The target is the anti-sigma-B factor antagonist from Fundidesulfovibrio.

Target sequence: MNVMENMFGPVAVVTPLNPRLDAASCAAFRDRLEQVLDRGHELVVVDLSAVEFMDSTGLSAILRALRALAGRGRLACAGVRAGVRKLLEVTKLDQGLLDIHPDAETAARALAQGREARP

Starting binder sequence: SSFYAREIARGEELLRELDEIDDPAVPNLRAAVEDLIREARAGGDPEELARWARILEQLVGLVKTIDEERRRQ

Every structure and binding outcome here came from computation, not from experiment.

Swapped into the starting binder, Ala32Gly and Gln58Arg were predicted to impair binding severely. Ala32, in the binder's second helix, had rested against target Thr91 and Lys92, whereas glycine only grazed the surface. Arginine, in the third helix, lost Gln58's hydrogen bond to target Ser56. Binder Leu29 gained contact with target Thr91, but that apparently could not compensate.

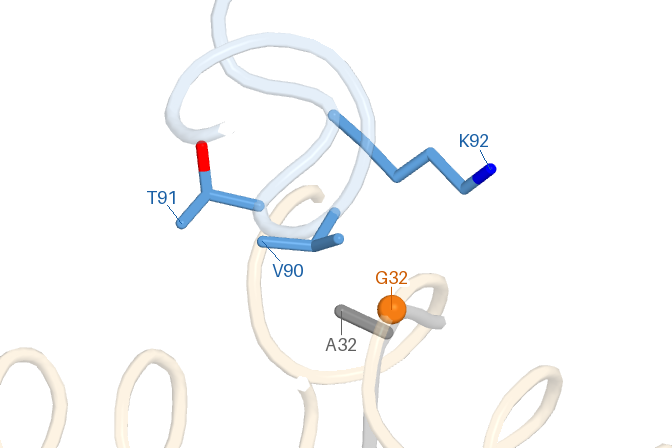
Ala32Gly near target Val90, Thr91 and Lys92, with the old side chain gray, the new one orange and target residues blue. Each close-up shows one of several predicted models, with close polar atoms joined by dashes; some don't hold up in repeat predictions, and the text doesn't count them.

Variant Leu56Ile with Gln58Met, modelled against the target, showed a large loss in affinity. Isoleucine, which branches closer to the backbone, gave up leucine's packing against target Thr91. Methionine touched target Ser56 without hydrogen bonding to it. Elsewhere, binder Ile55 and Leu62 gained contacts while Asp22 and Asn28 lost some, suggesting that the effects spread.

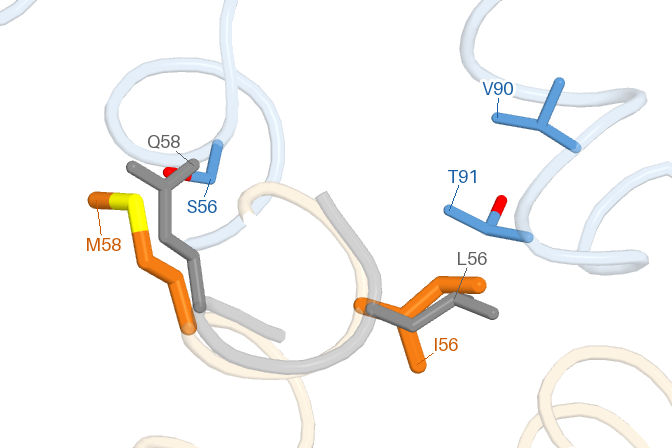
Gln58Met and Leu56Ile with target Ser56, Val90 and Thr91.

Here Asp22Met and Leu59Tyr sharply lowered predicted binding, and the binder could not be placed reliably. Its loop residue Asp22 had made a backbone hydrogen bond to target Arg67, and its Leu59 had nestled among target Ser56, Leu59 and Thr91. Tyrosine may have been too bulky for that spot.

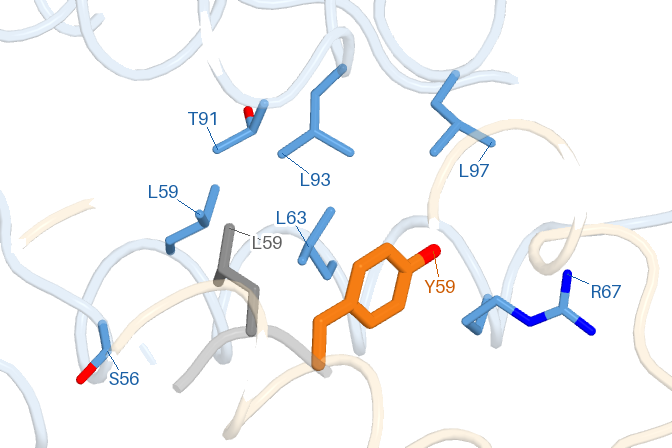
Leu59Tyr with target Ser56, Leu59, Thr91 and surrounding residues.

With Asp23Asn and Ile66Ala present, the binder's hold was expected to loosen greatly. No dependable complex emerged. Asparagine lacked the charge behind Asp23's salt bridge to target Arg67, and alanine removed most of a side chain that had leaned on target Arg64. Either loss could have been responsible.

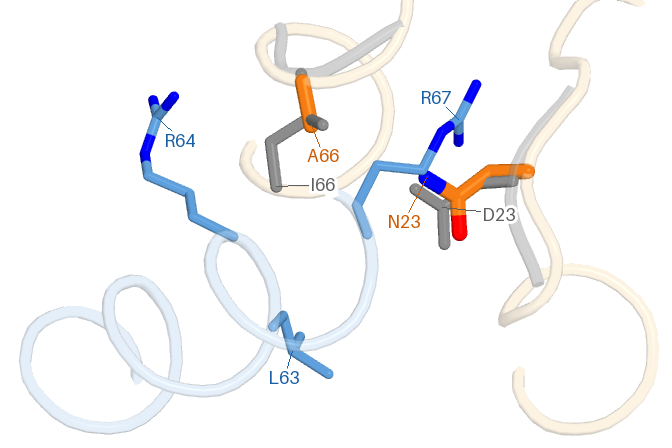
Ile66Ala and Asp23Asn, laid onto the parent's pose, with target Leu63, Arg64 and Arg67.

Introduced into the parent sequence, Asp35Gln and Leu59Tyr weakened modelled binding considerably. Glutamine reduced a salt bridge with target Lys92 to a hydrogen bond, and binder Ala31 lost touch with that lysine. Tyrosine added contact with target Leu87 and hydrogen bonds to the backbone of target Asp55 and Ser56. Extra contacts thus did not guarantee a better design.

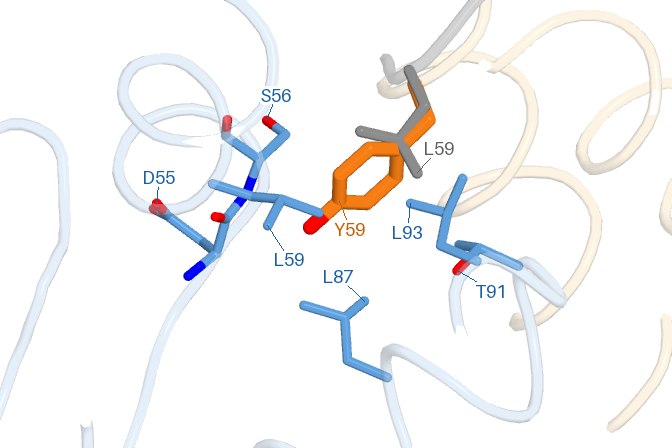
Leu59Tyr with target Asp55, Ser56, Leu59, Leu87, Thr91 and Leu93.

The Leu56Tyr and Ile66Ala variant came out far lower in computed affinity, with its position on the target uncertain. A large ring replaced the leucine against target Thr91, while the side chain against target Arg64 shrank. Crowding at one site or a gap at the other was plausible.

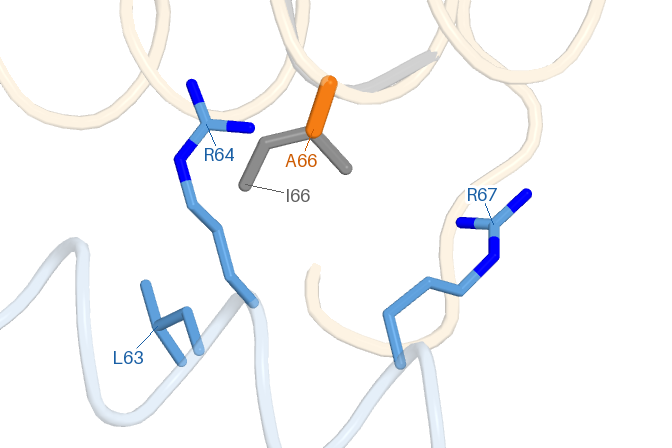
Ile66Ala, laid onto the parent's pose, with target Leu63, Arg64 and Arg67.

Here Ala32Asp and Val63Asp cut predicted binding steeply and left no credible binding mode. Ala32 had sat close against target Thr91 and Lys92, and binder Val63 had skimmed target Leu63. Burying a carboxylate without a well-placed partner is costly, which may have mattered at either site.

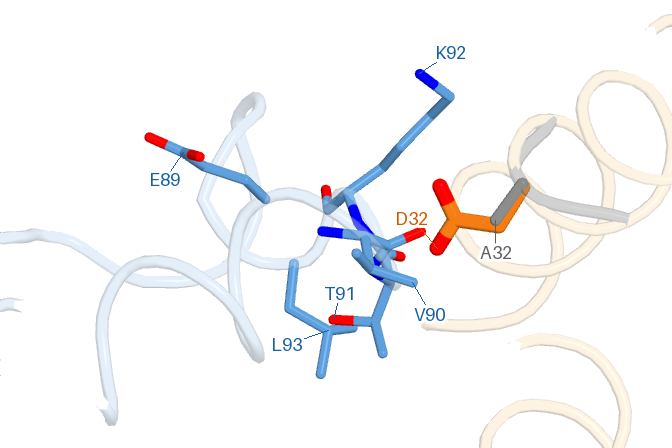
Ala32Asp, laid onto the parent's pose, with target residues Glu89 through Leu93.

When Ala31Ser and Ala32Ile were present, the modelled grip was much looser. Both alanines had touched target Lys92, but the binder now lay differently: serine hydrogen bonded to target Arg64, and isoleucine met target Leu63, Arg64 and Arg67. The original arrangement probably had little room for larger side chains.

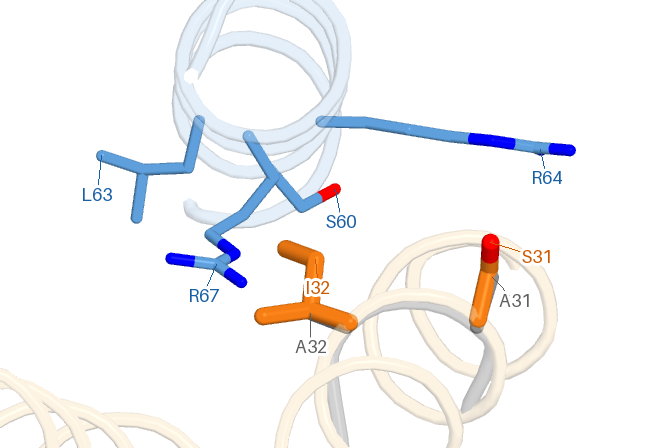
Ala32Ile and Ala31Ser with target Ser60, Leu63, Arg64 and Arg67, the old binder laid onto the new pose.

Placed in the parent sequence, Asp23Glu and Ala25Ser were predicted to impair binding heavily. Glutamate lengthened the acid that had paired with target Arg67, and serine put a hydroxyl where alanine had brushed target Leu93 and Leu97. The complex could not be modelled with confidence, so the harm from such mild changes remained unexplained.

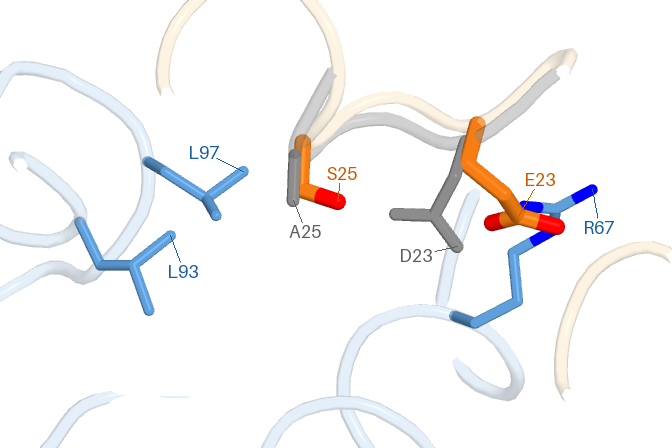
Ala25Ser and Asp23Glu, laid onto the parent's pose, with target Arg67, Leu93 and Leu97.

Variant Asp22Phe with Ala32Val showed a large drop in predicted affinity. The binder again shifted, with valine against target Arg64 and Arg67 instead of Thr91 and Lys92. Position 22 lost its backbone hydrogen bond and made no lasting contact. Every replacement of Ala32 had accompanied a setback, hinting that a single methyl group fitted best, though none was tested alone.

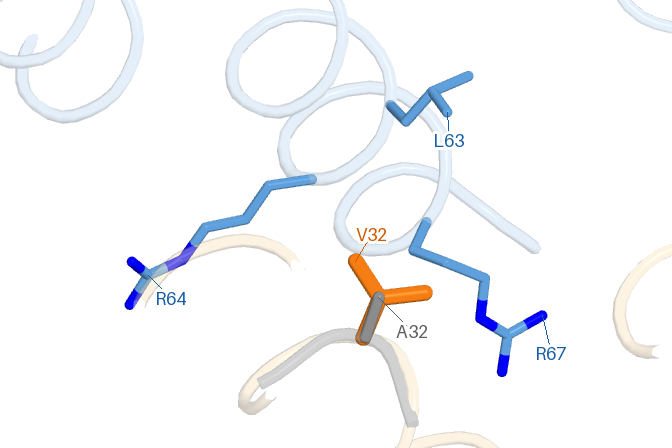
Ala32Val with target Leu63, Arg64 and Arg67, the old binder laid onto the new pose.

Here Asn28Asp and Arg70Glu greatly lowered computed binding. Asn28 had hydrogen bonded to the backbone of target Lys92 and Gln95, in a loop. Aspartate kept the packing but lost those bonds, probably because it cannot donate hydrogens as an amide does. Glu70 removed a like-charge pairing with target Arg67, yet scarcely reached that residue. Binder Asp22 and Ala31 also lost contacts.

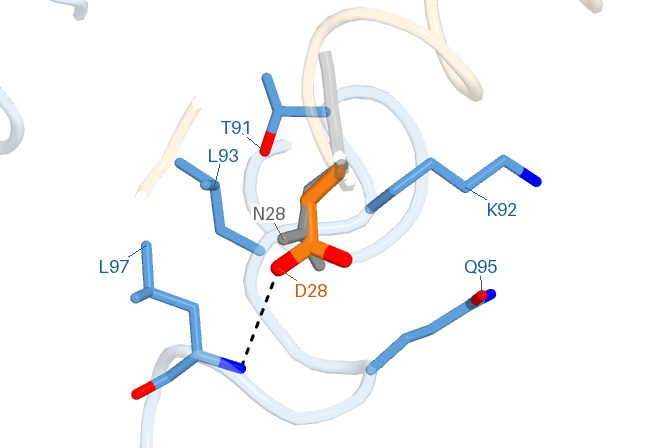
Asn28Asp with target Thr91, Lys92, Leu93, Gln95 and Leu97.

With Gln58His and Leu62Glu present, the binder's hold was predicted to tighten. Histidine kept the hydrogen bond to target Ser56 and added packing against it. Glutamate still lay against target Ser60, as leucine had, but also hydrogen bonded to it. Binder Leu29 gained contact with target Leu93. Polar partners seemed to suit these two serines, and this variant became the parent sequence.

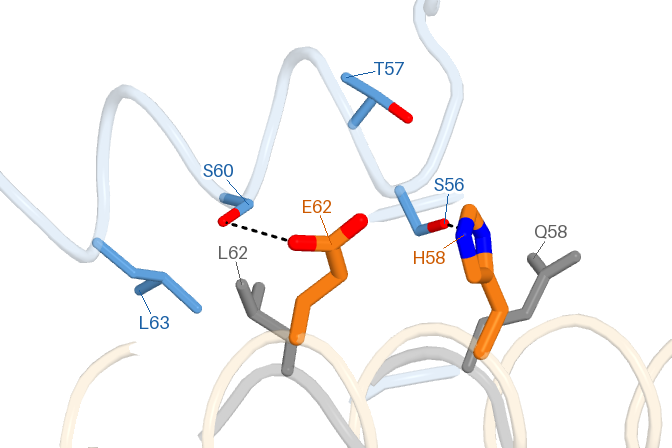
Leu62Glu and Gln58His with target Ser56, Thr57, Ser60 and Leu63.

Swapped into the new parent sequence, His58Pro and Glu62Leu impaired predicted binding. Proline, which also tends to disrupt helices, hardly reached target Ser56. Leucine touched target Ser56 and Ser60 but could not hydrogen bond to either. Both bonds to the serines were gone, as was binder Leu29's new contact.

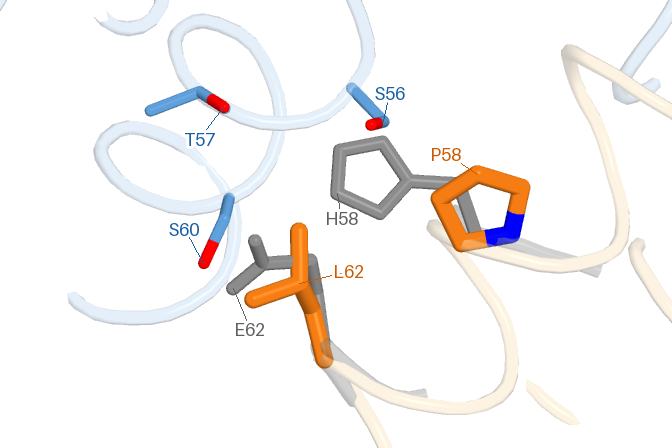
Glu62Leu and His58Pro with target Ser56, Thr57 and Ser60.

Variant His58Arg with Leu59Tyr, assessed against the target, showed a large loss in modelled affinity. Arginine again missed the hydrogen bond to target Ser56. Tyrosine bonded to the backbone of target Asp55 and spread onto target Leu87 and Leu93. It had now fared badly alongside three different mutations, suggesting a poor fit that its contacts did not reveal.

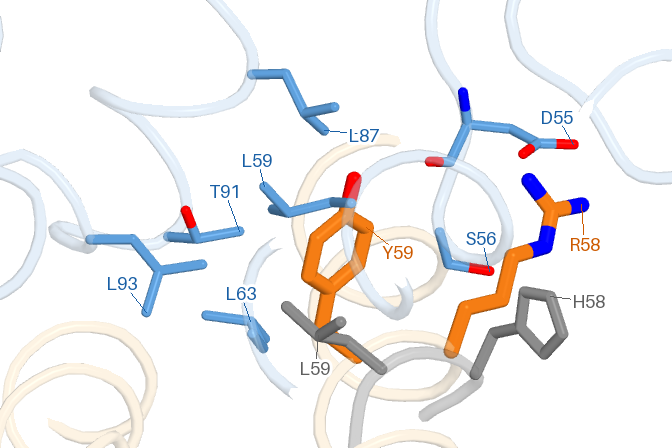
Leu59Tyr and His58Arg with target Asp55, Ser56, Leu59 and neighbouring residues.

Here Ala25Gln and Val63Ala lowered predicted binding. Both original residues had touched the target only lightly. Glutamine reached target Leu63 and Leu97 and hydrogen bonded to target Arg67, while alanine remained marginal. However, binder Asp22, Leu29 and Ala31 all lost contacts, so the local gain may have come at the expense of the wider fit.

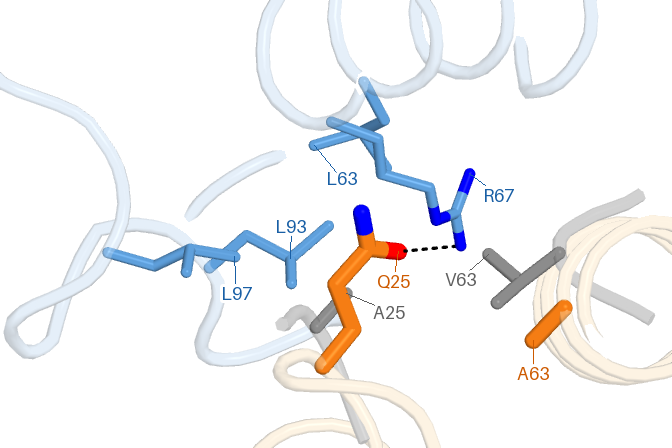
Ala25Gln and Val63Ala with target Leu63, Arg67, Leu93 and Leu97.

Once His58Phe and Glu62Asp were in place, the computed hold loosened. Phenylalanine covered target Ser56 and Thr57 but offered no hydrogen bond. Aspartate kept the bond to target Ser60, without the packing, and formed a salt bridge with target Arg64. Binder Glu69 lost its own bridge to that arginine, so one charge pair merely replaced another.

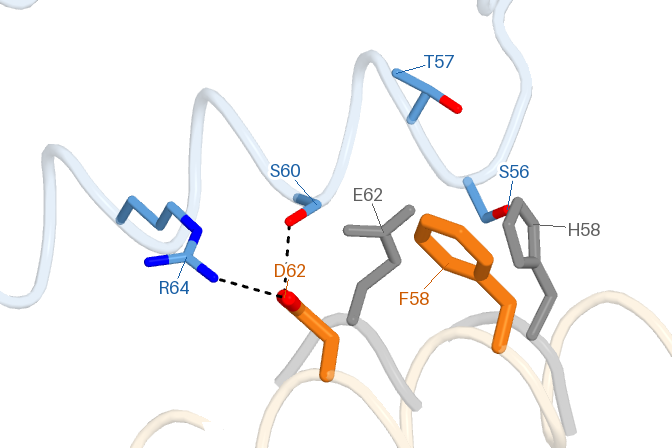
His58Phe and Glu62Asp with target Ser56, Thr57, Ser60 and Arg64.

Added to the parent sequence, His58Leu and Glu69Tyr were expected to impair binding badly. Leucine only skimmed target Ser56, and tyrosine gave up the salt bridge with target Arg64 without finding a stable contact. Two polar interactions had disappeared with nothing to replace them, which likely explained the decline.

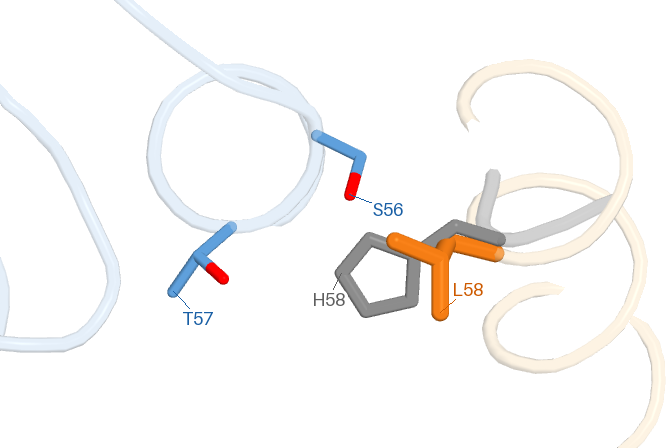
His58Leu with target Ser56 and Thr57.

Variant Arg16Ala with Ile55Val showed a gain in predicted affinity. Position 16, in the binder's first helix, had no persistent target contact before or after. Ile55 had pressed against target Leu87, whereas the smaller valine only brushed it, and binder Trp52 now reached that leucine. Valine may have made room for the tryptophan, although an indirect effect of Arg16Ala could not be excluded. Both mutations were carried forward.

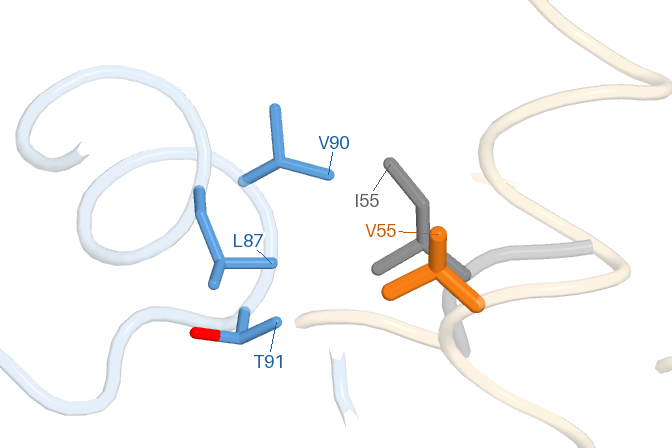
Ile55Val with target Leu87, Val90 and Thr91.

Here Asp23Val and Asp67Glu lowered modelled binding drastically, leaving no trustworthy placement. In this parent sequence, Asp23 only grazed target Arg67, and binder Asp67 made no consistent contact. The contacts therefore did not account for the result, though valine may have altered the binder's loop.

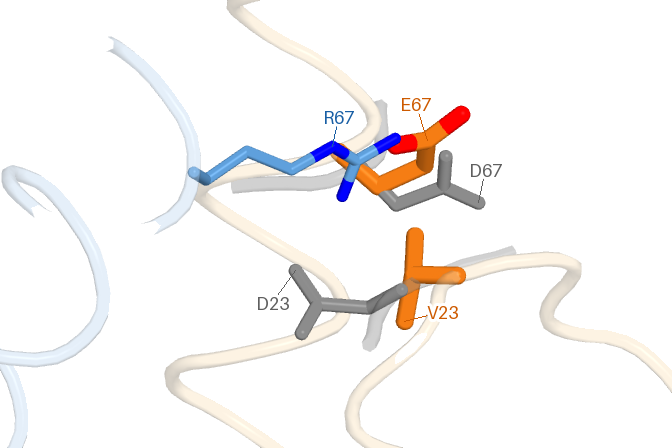
Asp23Val and Asp67Glu, laid onto the parent's pose, with target Arg67.

The best design carried Arg16Ala, Ile55Val, Gln58His and Leu62Glu. It was predicted to bind far better than the starting binder, through a confidently modelled interface.

Final binder sequence: SSFYAREIARGEELLAELDEIDDPAVPNLRAAVEDLIREARAGGDPEELARWARVLEHLVGEVKTIDEERRRQ

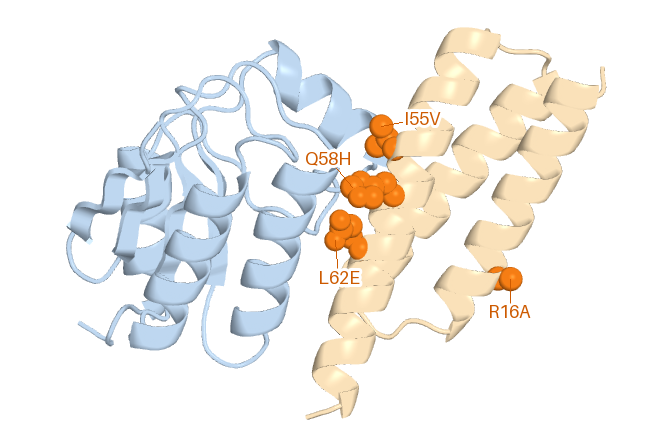
The final complex, with the target pale blue, the binder pale orange and side chains that differ from the start as orange spheres.

Because mutations came in pairs, the preferences of individual positions remained inferences. The predictions favored a binder whose second helix gripped the target's loop around Lys92, using an amide at binder position 28 for backbone hydrogen bonds, an acid at 35 for the lysine, and small alanines at 31 and 32. On the third helix, they favored Trp52 against target Lys86, Leu87 and Val90, a compact valine at 55, and leucines at 56 and 59 against target Thr91. Further along, the preferred side chains both packed and hydrogen bonded, binder His58 with target Ser56 and binder Glu62 with target Ser60, while binder Ile66 and Glu69 supplied packing and a salt bridge for target Arg64.

The predictions argued against replacing binder Ala32, putting tyrosine at 59, placing arginine or nonpolar residues at 58, and disturbing the loop aspartates at 22 and 23. Above all, they favored keeping the established hydrogen bonds and salt bridges over adding bulk to gain contacts.